The target is a CoA-binding protein from Spirochaetales: MTNPAERTVVVLGASDRTDRYSNRAVKELLAHGFKTIPVHPTVKTVYGLPVVPNLDSISPGVDTLTVYVSSQHASPMKESILKLKPKRVIFNPGAENEELEKALDREGIPWMHTCSLVLLSTGRF

The starting binder is a nanobody: DVQLVESGGGLVQPGGSLRLSCAASESISNFDFIAWYRQGPGEQRELVAVIWFNDIKAYADSVKGRFTISRDNAKNMVYLLMSNLRPEDTAVYYCNRDVGGPWGQGTQVTVSS

Computed backbone of the complex, before any changes:
């Protein structure tokens, strides 16, 4: 069993609005002991964490990139996501992105369509 | 009760370099992250760089390629090496482990010709 405290999760599209799934994902990742990097272009903080404005300067070492932004917003980030080299990518409902999925396949980065909150609540994250 | 103390600021010419230090009163190996922020005159405090427990790093676009965050767990120190400084980098710099607070006194960096 991999220790959550040794796994870093990037939440792309992390919102500071508590009624958003991406906000709840940050909260639940913290509650389950995962180290969490919220990413959003204008949000400054979420649950006391610094919010990084984009992926471009985040160094490698990320276990999971969980995507909460639409394909329209995520497709321009393809190069940054590939440079991040996460061990896997989760596309949450509404974030499905065929172009990015093909690029991940070419780089050998596993991905899935699923809900991160469900994985967390069922112990499968 | 963890205290973070900033030091190493000063007056420097454009194009110059400084290394800021963030000294912790307890072991930094237990911190999830330590971040550098800065606040210029009349401006909001903004993120400059962050380092996580596993040495993942991130930088603001305005300093990317010029600044380097690092840490030395044995010395309980986090550093910000600032290169190719510009007048726009003039600010009070703070290191922090909880964005909700508390914040230290900071260290002043002034870049002027």
């Amino acid at each position: 069993m991999t220790n959550p405290a040794e796994r870093t999760v990037v939440v792309l599209g992390a919102s500071d609005r508590t009624d958003r799934y991406s906000n709840r994902a940050v909260k639940e990742l913290l509650a389950h002991g995962f180290k969490t990097i919220p990413v959003h272009p204008t949000v400054k903080t979420v649950y006391g964490l610094p919010v990084v404005p984009n992926l471009d300067s985040i160094s490698p070492g990320v276990d999971t990139l969980t995507v909460y932004v639409s394909s329209q917003h995520a497709s321009p980030m393809k190069e940054s996501i590939l440079k991040l080299k996460p061990k896997r990518v989760i596309f949450n409902p509404g974030a499905e992105n065929e172009e990015l999925e093909k690029a991940l396949d070419r780089e050998g980065i596993p991905w899935m369509h699923t809900c991160s909150l469900v994985l967390l609540s069922t112990g499968r994250f | 009760d963890v205290q973070l103390v900033e030091s190493g600021g000063g007056l420097v010419q454009p194009g110059g370099s400084l290394r800021l230090s963030c000294a912790a009163s307890e072991s930094i190996s237990n911190f999830d992250f330590i971040a550098w922020y800065r606040q210029g005159p009349g401006e909001q405090r903004e993120l400059v760089a962050v380092i996580w427990f596993n040495d993942i790093k991130a930088y603001a676009d305005s300093v990317k390629g010029r600044f380097t965050i690092s840490r030395d767990n044995a010395k309980n120190m986090v550093y910000l090496l600032m290169s190719n400084l510009r007048p726009e980098d003039t600010a009070v710099y703070y290191c922090n482990r909880d964005v909700g607070g508390p914040w230290g006194q900071g260290t002043q960096v002034t870049v002027s010709s």

We number sequentially along each chain, without an antibody scheme. Nothing here is measured in a lab: the structures are computer predictions, and so is every effect.

The site spans the target's strand residues Thr8, Lys35 and Ile37, nearby helical Glu6, and loop residues from Thr45 to Val62. The binder's CDR2 reaches the strands and the loop around Ser59, while CDR1 and CDR3 meet near the target's Pro50. Each variant is made from, and compared with, the best design so far, which we call the incumbent.

We begin with V99T in CDR3. The binder's Val99 packs against the target's Thr45, Gly48 and Pro50, and forms a backbone hydrogen bond with Gly48. Predicted affinity is essentially unchanged, and the incumbent stays. Threonine, shaped much like valine, keeps those contacts and adds hydrogen bonds to Thr45 and the Gly48 backbone. Their benefit may be offset by the cost of taking a hydroxyl out of water.

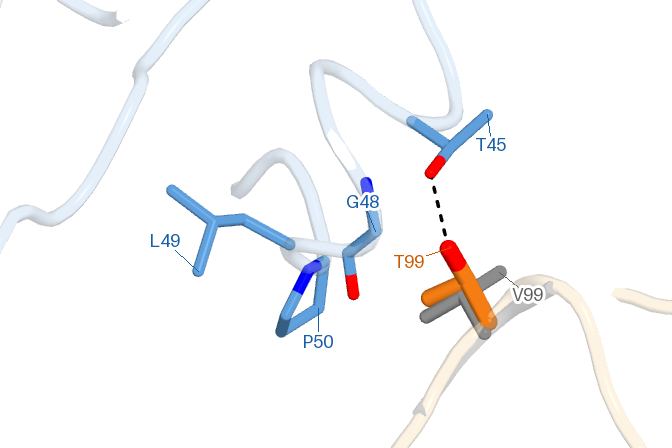
V99T beside the target's Thr45, Gly48 and Pro50, with the old side chain gray, the new one orange and target residues blue. Each close-up shows one of several predicted models, with close polar atoms joined by dashes; the text counts only contacts that most of the models share.

Next come D32E, F33W and D55E together. In CDR1, Asp32 forms a salt bridge with the target's Lys35, and Phe33 lies against its Leu49 and Pro50; Asp55 in CDR2 only grazes its Ser59. By the model, this variant is far less likely to bind. It has no reliable placement on the target. All three side chains grow, so crowding is plausible, but we cannot single one out.

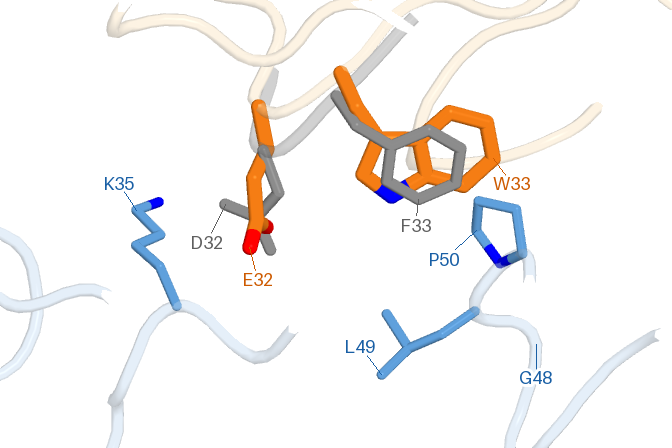
F33W and D32E near the target's Lys35, Leu49 and Pro50.

F33L alone replaces the ring that rests on the target's Leu49 and Pro50. Predicted affinity decreases sharply. Leucine still reaches Pro50 but loses Leu49, and the binder's Val99 also loses its contact with Pro50. Being hydrophobic seems insufficient here: the broad, flat ring probably fills this patch and supports the neighboring CDR3.

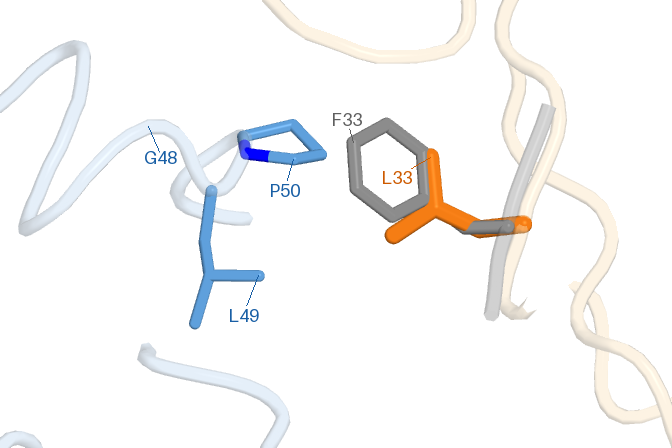
F33L with the target's Gly48, Leu49 and Pro50.

In CDR2, I56L changes an isoleucine that sits against the target's Thr8, Gly61 and Val62. The result is a large decrease in predicted affinity, and the model finds no convincing complex. Leucine is the same size but branches one carbon farther from the backbone, which suggests that this spot is sensitive to shape.

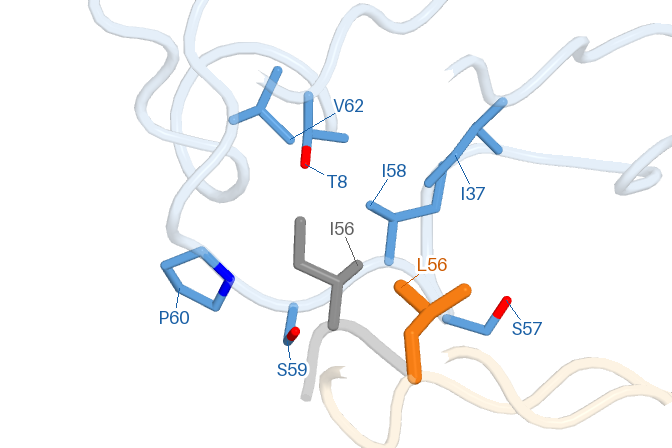
I56L among the target's Thr8, Ile37 and Val62.

I56V shortens that same isoleucine, the one touching the target's Thr8, Gly61 and Val62, by a single carbon. The model makes binding far less likely, and the complex is again uncertain. Valine keeps the branch near the backbone, so branching alone is not enough. The site appears to need both the reach and the shape of isoleucine.

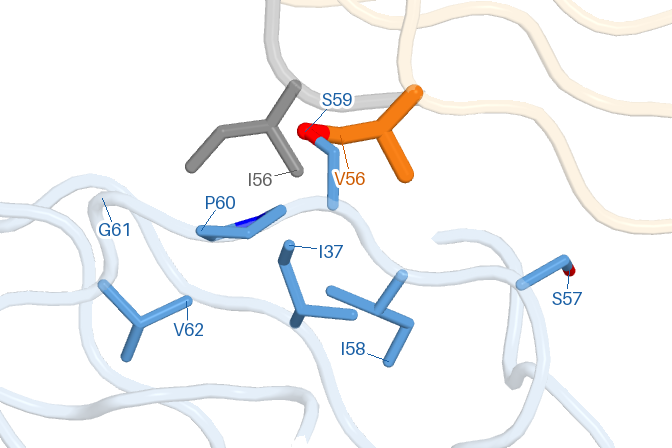
I56V near the target's Ile37, Gly61 and Val62.

Now we combine F33I, K57T and Y59N. Phe33 covers the target's Leu49 and Pro50. In CDR2, Lys57 makes backbone hydrogen bonds with the target's Ser59, while Tyr59 packs on its Ser57 and hydrogen-bonds to it through the backbone. Predicted affinity falls steeply, with no dependable structure to inspect. Given F33L, losing the ring at 33 is a reasonable suspect, though the other mutations may contribute.

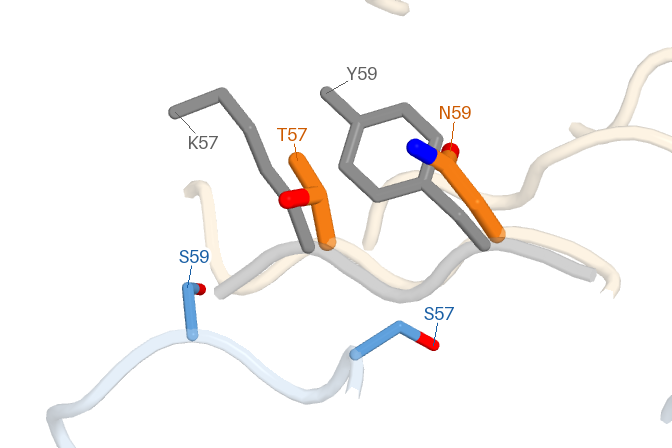
K57T and Y59N beside the target's Ser57 and Ser59.

G100R puts a long, charged side chain on a CDR3 glycine that has no steady contact with the target. Predicted affinity increases, and this variant becomes the incumbent. Arg100 packs against the target's Tyr47 and Gly48. No salt bridge appears, so the likely gain is added contact surface, with arginine's long chain and flat tip well suited to lying against a tyrosine.

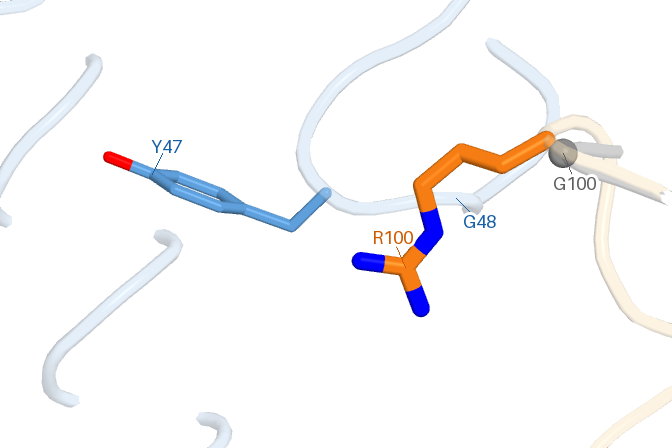
G100R with the target's Tyr47 and Gly48.

Two positions back, D98L replaces an aspartate that just brushes the target's Gly48. By the model, the variant is less likely to bind, so we keep Asp98. Leucine finds no lasting contact. The binder's Val99 loses its backbone bond to Gly48, Phe33 loses the target's Leu49, and framework Leu47 loses its Pro50. New contacts, from Val99 to Leu49 and a salt bridge from framework Lys64 to the target's Asp56, do not compensate. Asp98 may help hold CDR3 in shape.

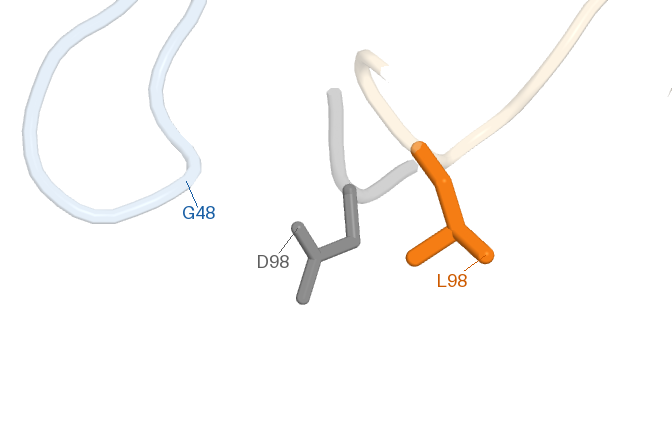
D98L next to the target's Gly48.

F53M swaps out a CDR2 ring that packs against the target's Glu6 and Lys35. Predicted affinity holds about level, and the incumbent is retained. Methionine makes no steady contact with the target, so the ring's packing on these charged residues apparently contributes little.

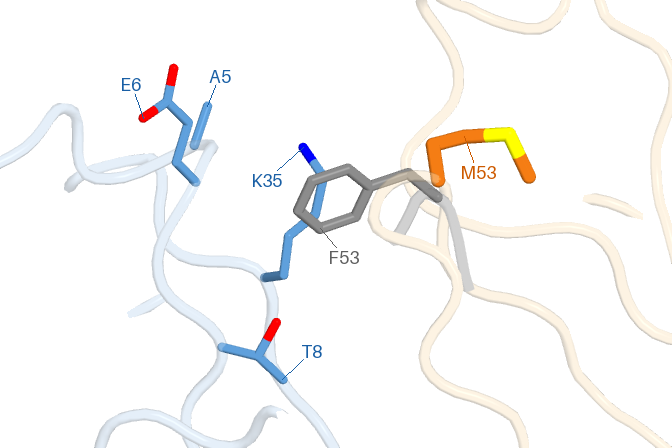
F53M near the target's Glu6, Thr8 and Lys35.

W52L, F53I and A58I arrive together in CDR2. Trp52 packs on the target's Ile37 and Val52, Phe53 on its Glu6 and Lys35, and Ala58 on its Val52 and Ile58. Binding becomes far less likely in the model, which cannot settle on an arrangement. Since position 53 tolerates methionine, suspicion leans toward shrinking the tryptophan or enlarging the alanine on this hydrophobic patch, but neither is tested alone.

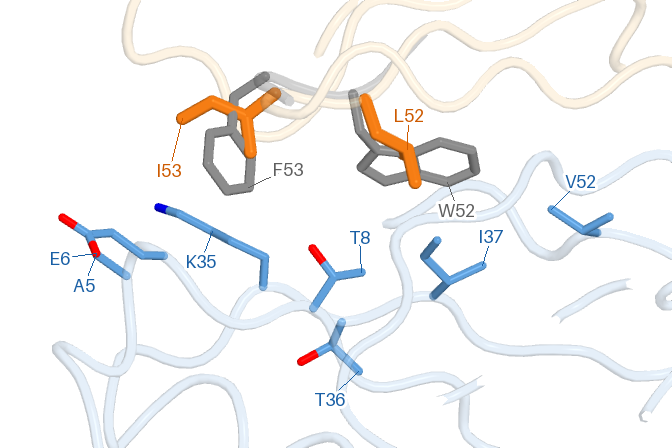
W52L and F53I, laid onto the earlier design's pose, with the target's Lys35, Ile37 and Val52.

We return to V99T, now with Arg100 next door. As before, the valine touches the target's Thr45, Gly48 and Pro50 and shares a backbone bond with Gly48. This time predicted affinity increases, giving us a new incumbent. Threonine preserves those contacts and adds a hydrogen bond to the Gly48 backbone, although the binder's Val50 comes away from Pro50. The contacts do not explain why it helps only now; perhaps Arg100 steadies the loop. A mutation's value can depend on its neighbors.

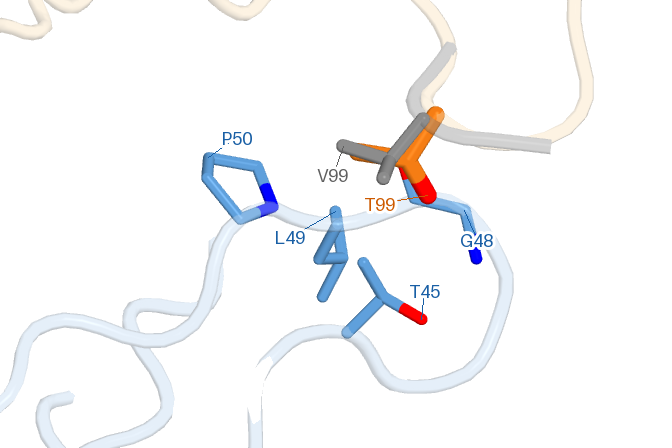
V99T with the target's Thr45, Gly48, Leu49 and Pro50.

The next variant carries D32E, I56L and K57F. Asp32 pairs with the target's Lys35, Ile56 meets its Thr8, Gly61 and Val62, and Lys57 bonds through the backbone to its Ser59. Predicted affinity drops a long way. Glu32 keeps the salt bridge, and Phe57 keeps the backbone bonds while packing on Ser59, but Leu56 trades Val62 for Ser59. The binder's Tyr59 and Lys64 stop packing on the target's Ser57, though Ala58 starts to. I56L, already costly alone, is the likeliest cause.

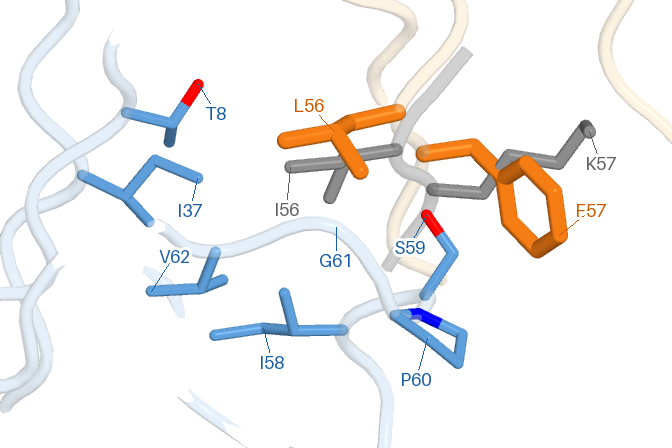
I56L and K57F near the target's Thr8, Ser59, Gly61 and Val62.

Consider D32L, F53Y and Y59K. Asp32 and Phe53 both contact the target's Lys35, Phe53 also touches its Glu6, and Tyr59 lies on its Ser57. The model rates this variant far less likely to bind. Leu32 and Tyr53 still pack on Lys35, but the salt bridge and the Glu6 contact are gone. Lys59 keeps its backbone bond, yet neither it nor the binder's Lys64 packs on Ser57. Losing the tyrosine ring may matter, though these mutations cannot be separated.

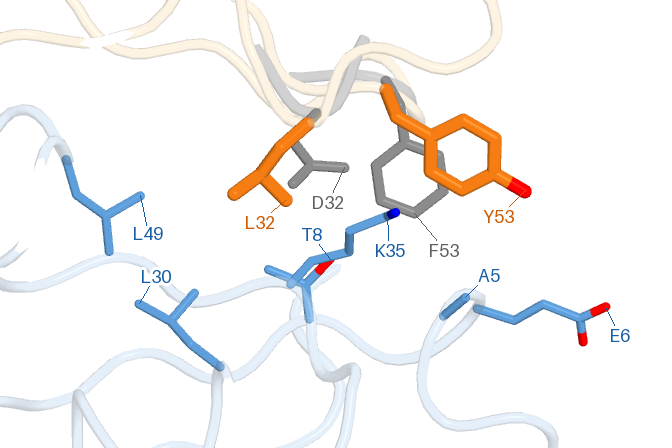
F53Y and D32L around the target's Glu6, Lys35 and Leu49.

Then we have F31I, D32N and K57T. Phe31 in CDR1 has no steady target contact, Asp32 makes the salt bridge to the target's Lys35, and Lys57 has its backbone bonds to the target's Ser59. Predicted affinity rises, and all three mutations enter the incumbent. Ile31 stays off the target, Asn32 only skims Lys35 and Leu49, and Thr57 retains the backbone bonds. The binder's Val50 regains the target's Pro50, while framework Asp61 sits near the like-charged Asp56 of the target. These contacts do not clearly explain the gain, and no one mutation earns the credit, but the salt bridge is evidently dispensable here.

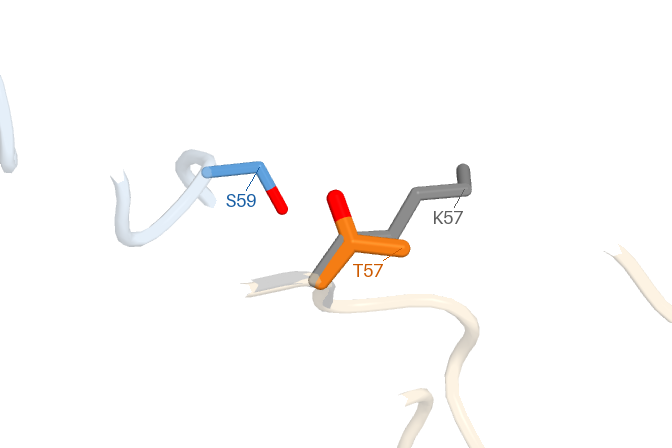
K57T beside the target's Ser59.

F53E places a negative charge where the ring packs on the target's Glu6 and Lys35. There is little change in predicted affinity, so Phe53 stays. Glu53 forms a salt bridge with Lys35 but leaves Glu6, and Asp61 moves away from the target's Asp56. Meanwhile the binder's Val50 and Trp52 lose the target's Pro50 and Val52, respectively. Electrostatic gains and packing losses may roughly cancel.

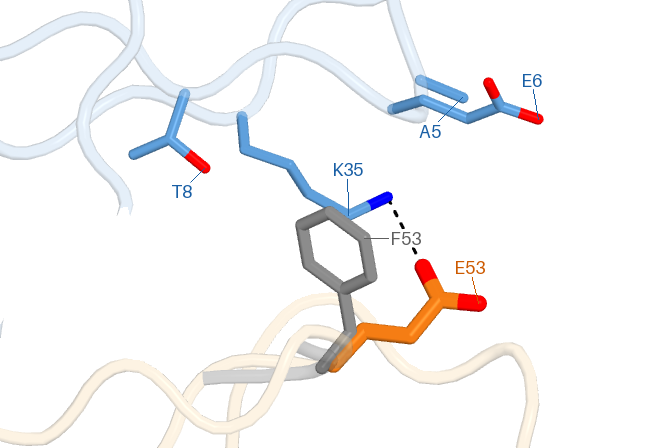
F53E with the target's Glu6, Thr8 and Lys35.

F53S, I56Y and Y59T all fall in CDR2. Phe53 touches the target's Glu6 and Lys35, Ile56 its Thr8, Gly61 and Val62, and Tyr59 its Ser57. We see a large decrease in predicted affinity. Hydrogen bonds actually multiply, including Ser53 to the target's Lys35 and Tyr56 to the backbone of its Pro60. But the binder's Trp52 and Ala58 both lose the target's Val52, and Thr59 and Lys64 do not pack on its Ser57. A bulky tyrosine at 56 may displace the loop, giving up packing that polar contacts cannot replace.

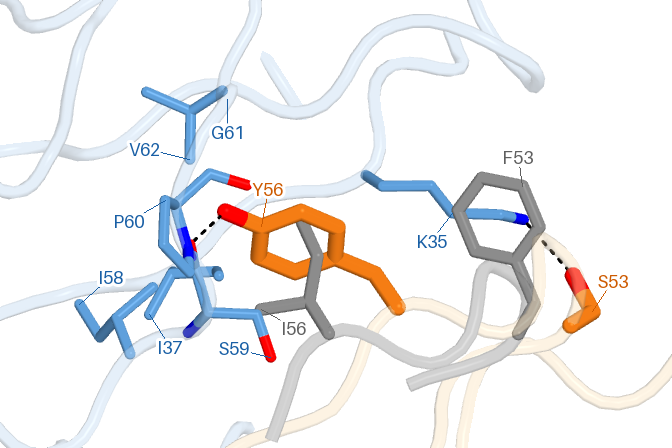
I56Y and F53S near the target's Lys35, Pro60, Gly61 and Val62.

F33L, I56L and D98S alter one residue in each CDR. Phe33 rests on the target's Leu49 and Pro50, Ile56 on its Thr8, Gly61 and Val62, and Asp98 lightly touches its Gly48. By the model, binding is far less likely, and no trustworthy complex emerges. Both leucine mutations were damaging alone and could account for this, leaving the effect of D98S unknown.

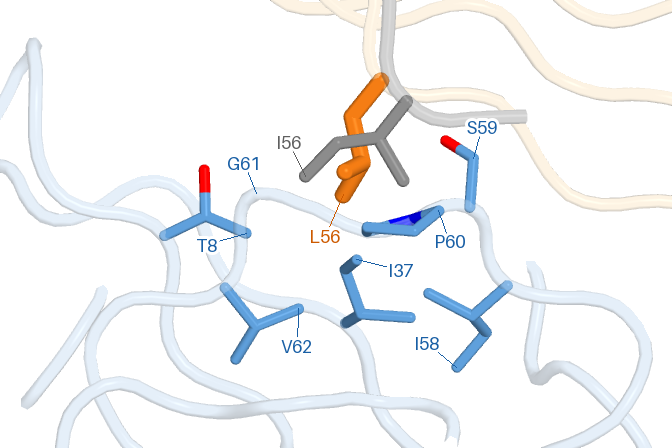
I56L among the target's Thr8, Ile37, Gly61 and Val62.

The best design overall carries F31I, D32N, K57T, V99T and G100R: DVQLVESGGGLVQPGGSLRLSCAASESISNINFIAWYRQGPGEQRELVAVIWFNDITAYADSVKGRFTISRDNAKNMVYLLMSNLRPEDTAVYYCNRDTRGPWGQGTQVTVSS

Its predicted affinity is far higher than that of the start, and the model is confident in the interface, where Thr99 also hydrogen-bonds to the target's Thr45.

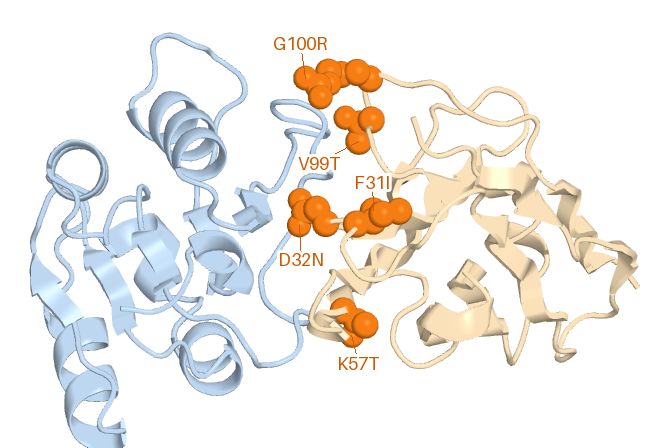
The whole final complex, with the target pale blue, the binder pale orange and side chains that differ from the start as orange spheres.

So what does this target want from a binder? The predictions most clearly favor phenylalanine at 33, over the target's Leu49 and Pro50, and isoleucine at 56, against its Thr8, Gly61 and Val62. They also support keeping the large Trp52 and small Ala58 on the target's Val52, and Tyr59 on its Ser57, though these were changed only in combinations. In CDR3, they favor arginine at 100 against the target's Tyr47, threonine beside it at 99 to bond with Gly48, and an unchanged Asp98.

There is more freedom at 53, which accepts methionine or glutamate, and at 57, where threonine preserves the backbone bonds to the target's Ser59. A salt bridge to the target's Lys35 appears optional. What the predictions warn against is reshaping the side chains at 33 and 56, even conservatively, putting leucine at 98, and trading close hydrophobic packing for extra hydrogen bonds.